The target is MazF from Methanococcus maripaludis, an mRNA interferase, or enzyme that cuts messenger RNA.

Target sequence: MFDRWNIYWIDLEPVIGSEQGKKRPSIIISRTELNEILPVLNIIPITTHKNGRIIYPNETLVPIEDTGLKNESIALCHQIRTVDKSRINNKIGTITNPIIQNSILESLKFQLELDSIE

The starting binder, a helical minibinder of 65 residues: SILRVKFDSFSEYAAGATTPEERRLARAWARHLLRRLARALGRGYSPENQELYDRAAAILEELEQ

Folding the sequences together gives this model.
């Protein structure tokens, strides 16, 4: 049910400071096998892409096509967060394109400096 | 392509990077992008990816001064 790469509306409140808040589309990024066992998930929030916005190396453009998103969007890997399953609302869709999946993982590797280990 | 989009953002950021902090990020970004382009080129030749690689490498060389 909470499979990796699914996109859900997720309630991110409460937050402090520059943390991404509100209800937002968010990508399940933790392993499906662990999601089945643990009471928490790791998620990456998504925001709408605006023309002219720099897309930093810890961010990935997520298209409308084959995702269920209404707008071209950006995955914010620096806002990766642990959430309880109770925060999960309606499913939006799934990222099935492996090129997009890999780009998100590369952005997360940059955020966590895991790109230097490989 | 995804890598073209990533390069365009990198190029714009690097052109405006003036503080030591911005230049350090630009160098880290360049190295990351070069690794991605190298892997893509290893899977098959692409004139576009080769051009992007060469351009990113030139920018990194300049940033390292």
């Amino acid at each position: 049910m909470f499979d990796r790469w699914n996109i859900y509306w997720i309630d991110l409140e409460p937050v402090i400071g520059s943390e991404q808040g509100k209800k937002r589309p968010s990508i399940i990024i933790s392993r499906t096998e662990l999601n089945e066992i643990l009471p928490v998930l790791n998620i990456i929030p998504i925001t709408t892409h605006k023309n002219g916005r720099i897309i930093y190396p810890n961010e990935t453009l997520v298209p409308i096509e084959d995702t269920g998103l209404k707008n071209e969007s950006i995955a914010l890997c620096h806002q990766i967060r642990t959430v309880d399953k109770s925060r999960i609302n309606n499913k939006i869709g799934t990222i099935t394109n492996p090129i997009i999946q890999n780009s998100i993982l590369e952005s997360l590797k940059f955020q966590l400096e895991l790109d230097s280990i490989e | 392509s995804i890598l073209r989009v990533k390069f365009d953002s990198f190029s714009e950021y690097a052109a405006g990077a003036t503080t030591p902090e911005e230049r350090r990020l630009a160098r880290a970004w360049a190295r990351h992008l070069l690794r991605r382009l190298a892997r893509a080129l290893g899977r098959g030749y692409s004139p576009e990816n080769q051009e992007l690689y060469d351009r990113a490498a030139a920018i990194l060389e300049e940033l390292e001064q």

The site on the target combines a loop (R53 to P57), a strand (E59 to L61) and helical residues including S103, E106, F110 and D115. The binder meets it with its first two helices. Every effect described here comes from structures predicted by computer and scored at the interface, not from measurement. Swaps always refer to binder residues, and each trial starts from the running best.

Q: Binder R35 forms a salt bridge and a backbone hydrogen bond with target D115, while R36 hydrogen-bonds to target S103 and lies against E106. What does R35I+R36V do?

A: It ranks worse than the start. The new side chains still touch D115 and E106, but neither can make polar bonds. That loss may be the cost, though the swaps cannot be judged separately here.

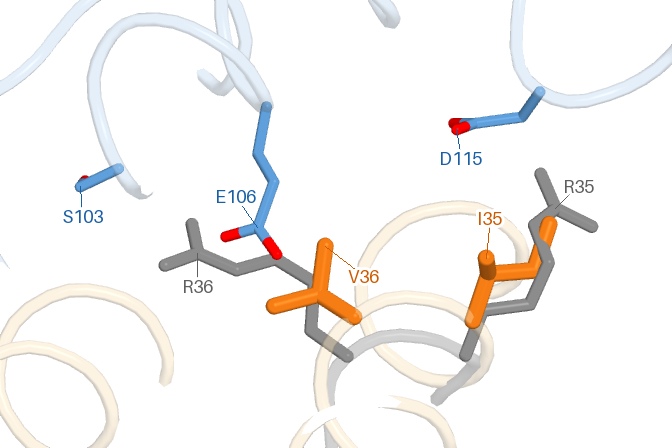
R35I+R36V near target S103, E106 and D115, with old side chains gray, new ones orange and target residues blue. Only one of the repeated predictions is pictured each time, with dashes for its possible hydrogen bonds; the discussion ignores those that don't recur across predictions.

Q: Binder S9, in the first helix, touches target I55 and hydrogen-bonds to its backbone. How does S9W fare?

A: It is inferior by the score. Tryptophan spreads over target R53, I54 and I55, but the backbone bond goes, as do binder K6's bonds to target E59 and S107. The bulk probably disturbs how this helix sits.

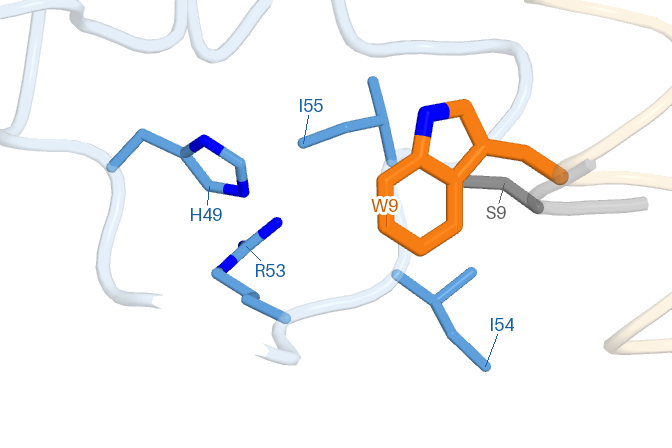
S9W with target H49, R53, I54 and I55.

Q: Binder L25, in the second helix, rests on target F110. What follows from L25F?

A: The design is expected to be a stronger binder and becomes the running best. Phenylalanine keeps F110 and also reaches target Y56 and P57. Its broad, nonpolar face likely suits this cluster of rings.

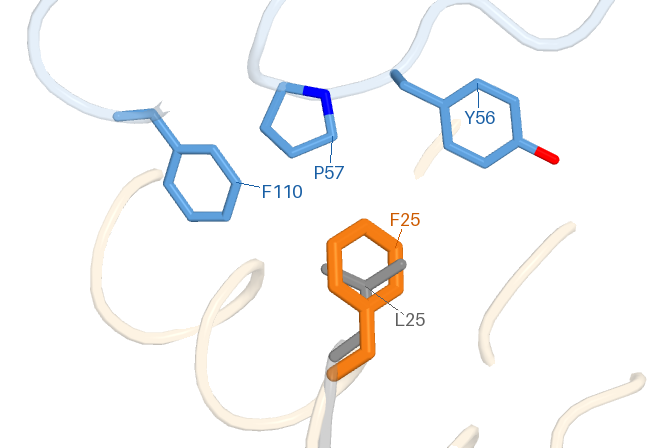
L25F with target Y56, P57 and F110.

Q: In the running best, binder S9 contacts target I54 and I55 and retains its backbone bond. What about S9I?

A: It ranks far worse. Isoleucine only grazes those residues, and binder K6 loses its bond to target E59. A branched side chain with no hydroxyl seems to fit poorly, even among nonpolar neighbors.

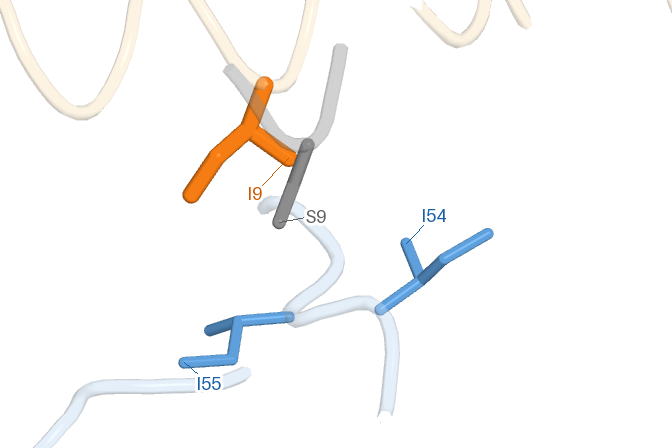
S9I beside target I54 and I55.

Q: Binder F25 lies against target Y56, P57 and F110, and R35 pairs with target D115. What happens with F25R+R35L?

A: A much weaker binder is expected, and no reliable bound arrangement emerges. Placing a charge among the rings is a plausible cause, but the share of each swap is unknown.

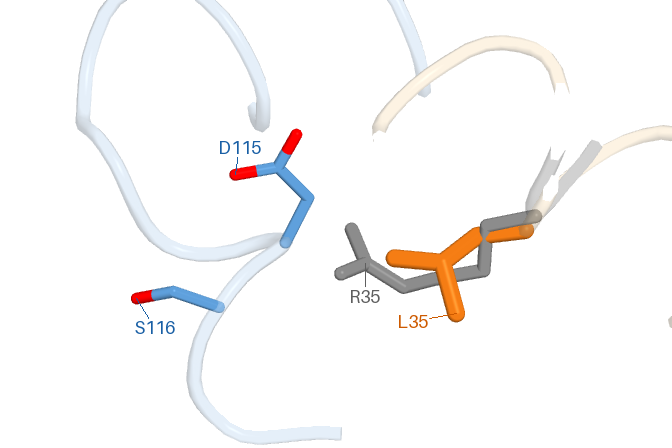
R35L with target D115 and S116.

Q: R35Q removes the charge from the binder residue that bonds with target D115. How does it compare?

A: It ranks about the same, and the running best stays. Glutamine hardly reaches D115, so the salt bridge apparently adds little, perhaps because water competes for these charged groups.

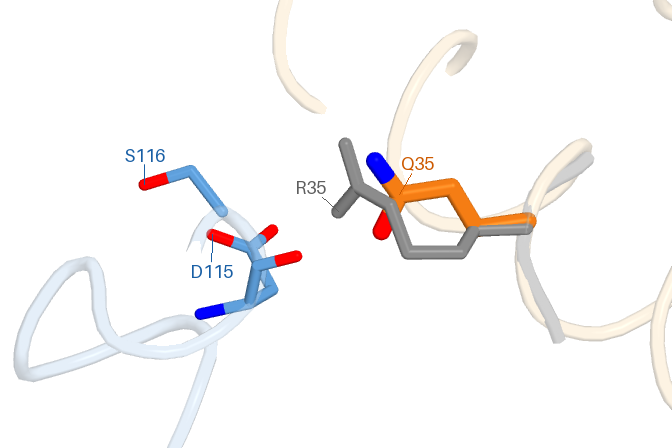
R35Q near target D115 and S116.

Q: Binder F25 and A28 both touch target F110, with F25 also covering Y56 and P57. What is the effect of F25Y+A28T?

A: The pair is inferior by the score. Both positions keep their partners, but binder H32 slips off target E106 and R35 loses its backbone bond to target D115. One or both larger side chains may nudge the helix.

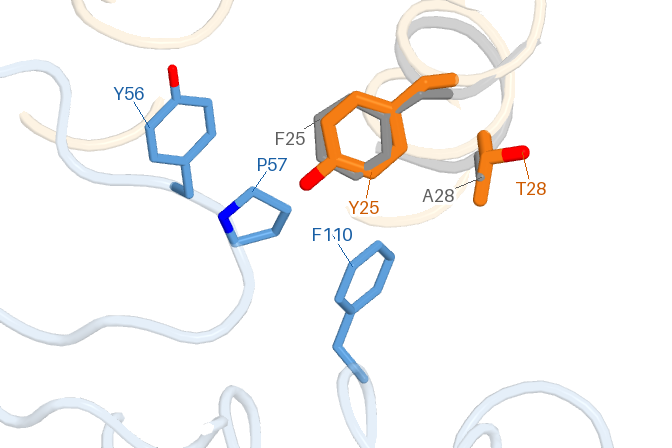
F25Y+A28T against target Y56, P57 and F110.

Q: Binder R36 bonds to target S103 and leans on E106. Where does R36K, which keeps the positive charge, rank?

A: Far worse. Lysine still touches E106 but makes no bond to S103. Charge alone evidently cannot stand in for arginine, although that one lost bond may not explain so large a drop.

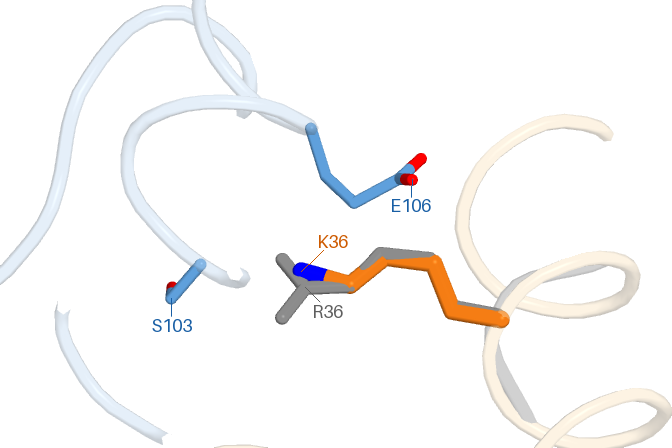
R36K with target S103 and E106.

Q: S9V replaces the binder serine that bonds to the backbone of target I55. What is the result?

A: It is expected to be a much weaker binder. Like isoleucine, valine scarcely meets target I54 and I55, and binder I2 loses contact with target I100 and S103. Branching and the missing hydroxyl are again the likely problems.

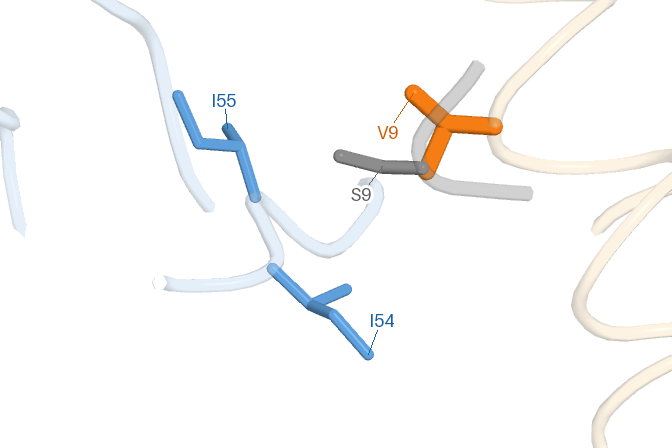
S9V beside target I54 and I55.

Q: Binder K6 hydrogen-bonds to target S107 and the backbone of E59, while F25 covers target Y56, P57 and F110. How does K6R+F25W do?

A: It is far inferior by the score, and the binder's placement becomes uncertain. Both side chains grow, so crowding is possible, but neither swap can be singled out.

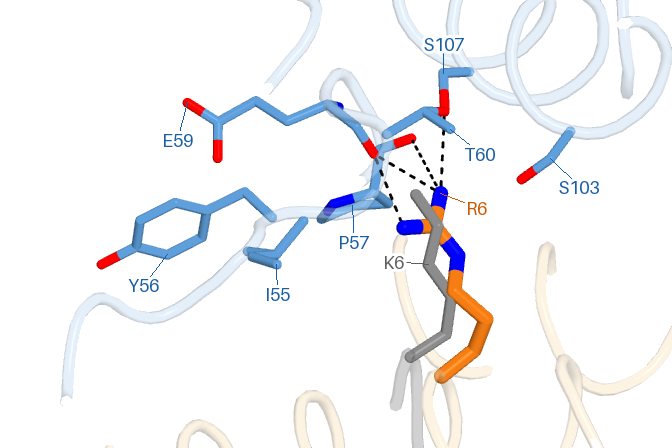
K6R amid target I55, Y56, P57, E59, T60, S103 and S107.

Q: R36E reverses the charge of the binder residue touching target S103 and E106. What does that do?

A: The score is about level, so the swap is not kept. Glutamate loses the S103 bond and sits near the like-charged E106, while binder K6 gains bonds to target S103 and H32 gains one to the E106 backbone. These may compensate, but the contacts do not fully explain why lysine does so much worse.

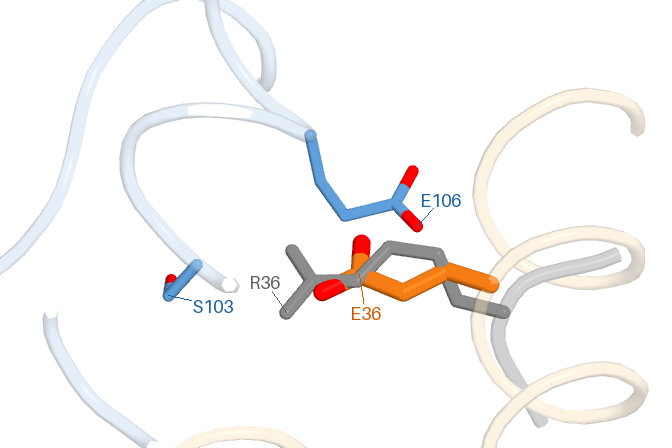
R36E with target S103 and E106.

Q: Binder Y13 lies against target I54 and Y56. What comes of removing its hydroxyl with Y13F?

A: The ranking barely moves, and tyrosine stays. Phenylalanine keeps Y56 and lets go of I54, suggesting that the hydroxyl and that contact contribute little.

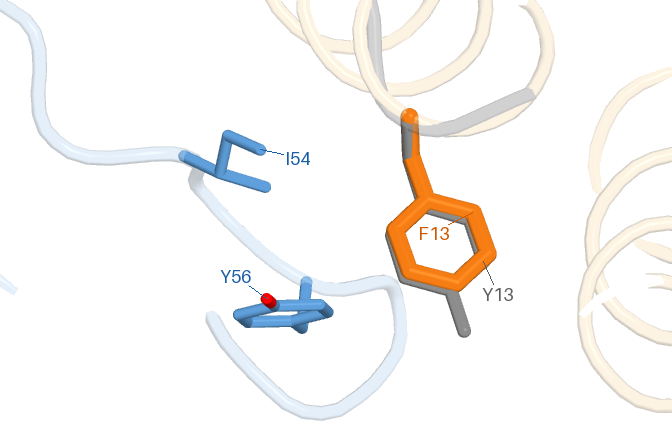
Y13F with target I54 and Y56.

Q: Binder A28 sets its methyl group against target F110. How does A28V fare?

A: It ranks worse. Valine still touches F110, but binder H32 and R35 lose the same contacts with target E106 and D115 as in F25Y+A28T. The repeat suggests there is too little room here for a branched side chain.

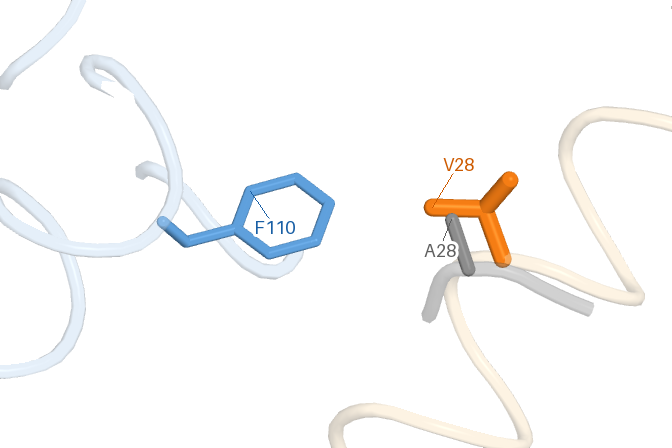
A28V against target F110.

Q: Binder S9 bonds to the backbone of target I55, and E12 touches target I54. What does S9D+E12G give?

A: An expected weaker binder. Aspartate only brushes I54 and I55 and lacks the backbone bond, while glycine has no lasting contact and tends to loosen helices. Either swap could be responsible.

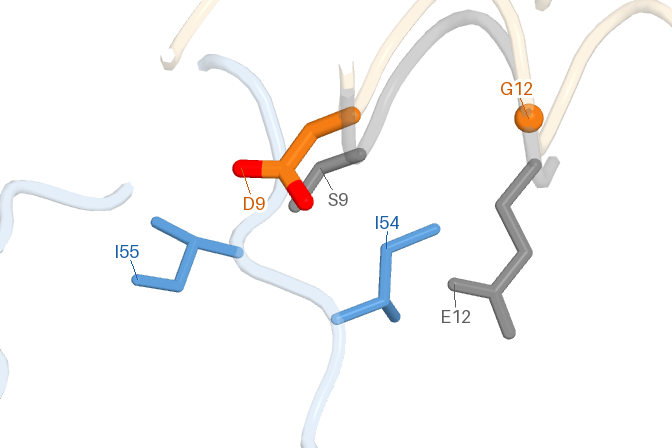
S9D+E12G near target I54 and I55.

Q: Binder R43, in the second helix, and A58, in the third, make no lasting contact with the target. What is the outcome of R43E+A58P?

A: The pair is superior by the score, and both swaps join L25F in the running best. Neither new residue has a steady target contact, so contacts do not explain the gain. An indirect effect on the binder's shape or charge is possible.

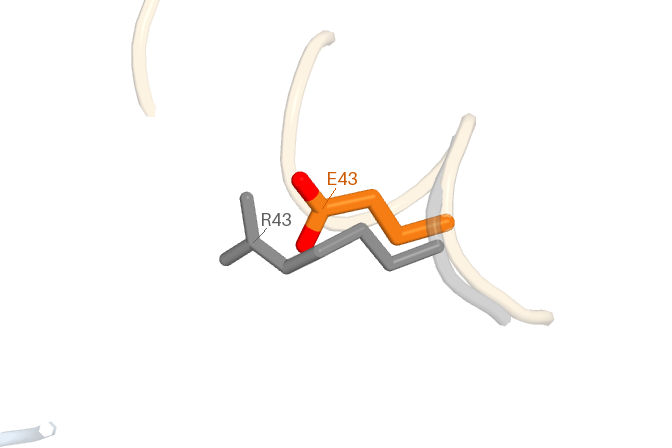
R43E, with no target residue close enough to be drawn.

Q: Binder K6 now hydrogen-bonds to target S107 and the backbones of Y56 and E59. What does K6H do?

A: It ranks better and is kept. Histidine retains the E59 bond, gives up the other two and settles against target I55. Its compact ring probably helps by offering both a hydrogen bond and a surface for nonpolar contact.

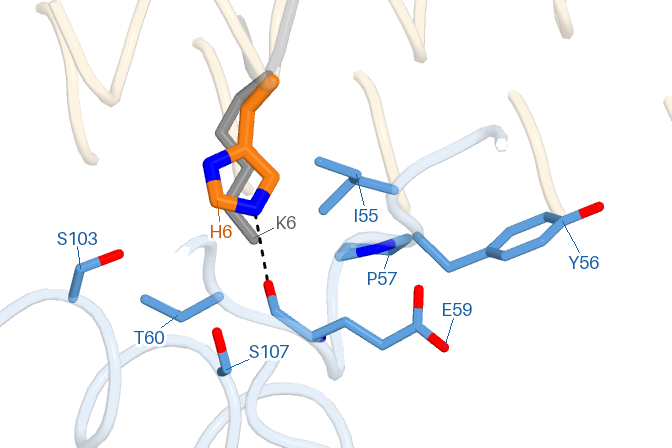
K6H amid target I55, Y56, P57, E59, T60, S103 and S107.

The overall best design carries K6H+L25F+R43E+A58P. It ranks far better than the start, and its interface is predicted with confidence.

Final sequence: SILRVHFDSFSEYAAGATTPEERRFARAWARHLLRRLARALGEGYSPENQELYDRAAPILEELEQ

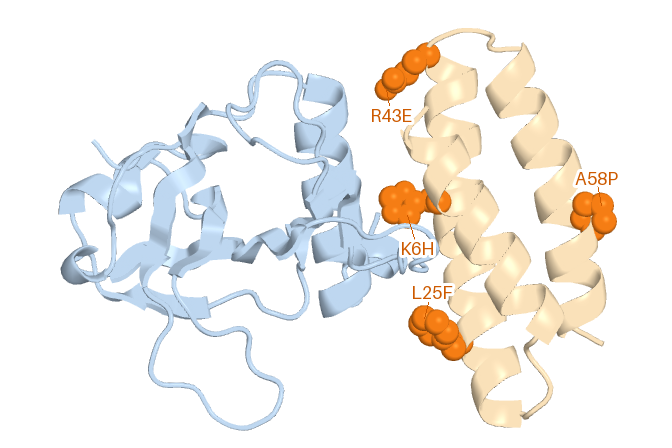
The whole final complex, with the target pale blue, the binder pale orange and side chains that differ from the start as orange spheres.

The predictions favor a binder that covers the target's loop and F110 with rings. Phenylalanine at binder position 25 spans target Y56, P57 and F110, while binder W29, never varied, lies over target I55 to P57. Position 13 accepts tyrosine or phenylalanine. Histidine is favored at position 6, beside target I55 and E59.

Two positions appear to need small side chains: serine at 9, bonding to the backbone of target I55, and alanine at 28, against target F110. Bulky or branched replacements are best avoided there.

On the polar side, binder H32, also never varied, bonds to target E106 and D115, and R39 forms salt bridges with target E106 and E118. Position 36 takes arginine or glutamate but not lysine, and position 35 tolerates glutamine, so charge pairing alone is a poor guide. The predictions also disfavor making 35 and 36 both nonpolar, and every combination tried that replaces F25.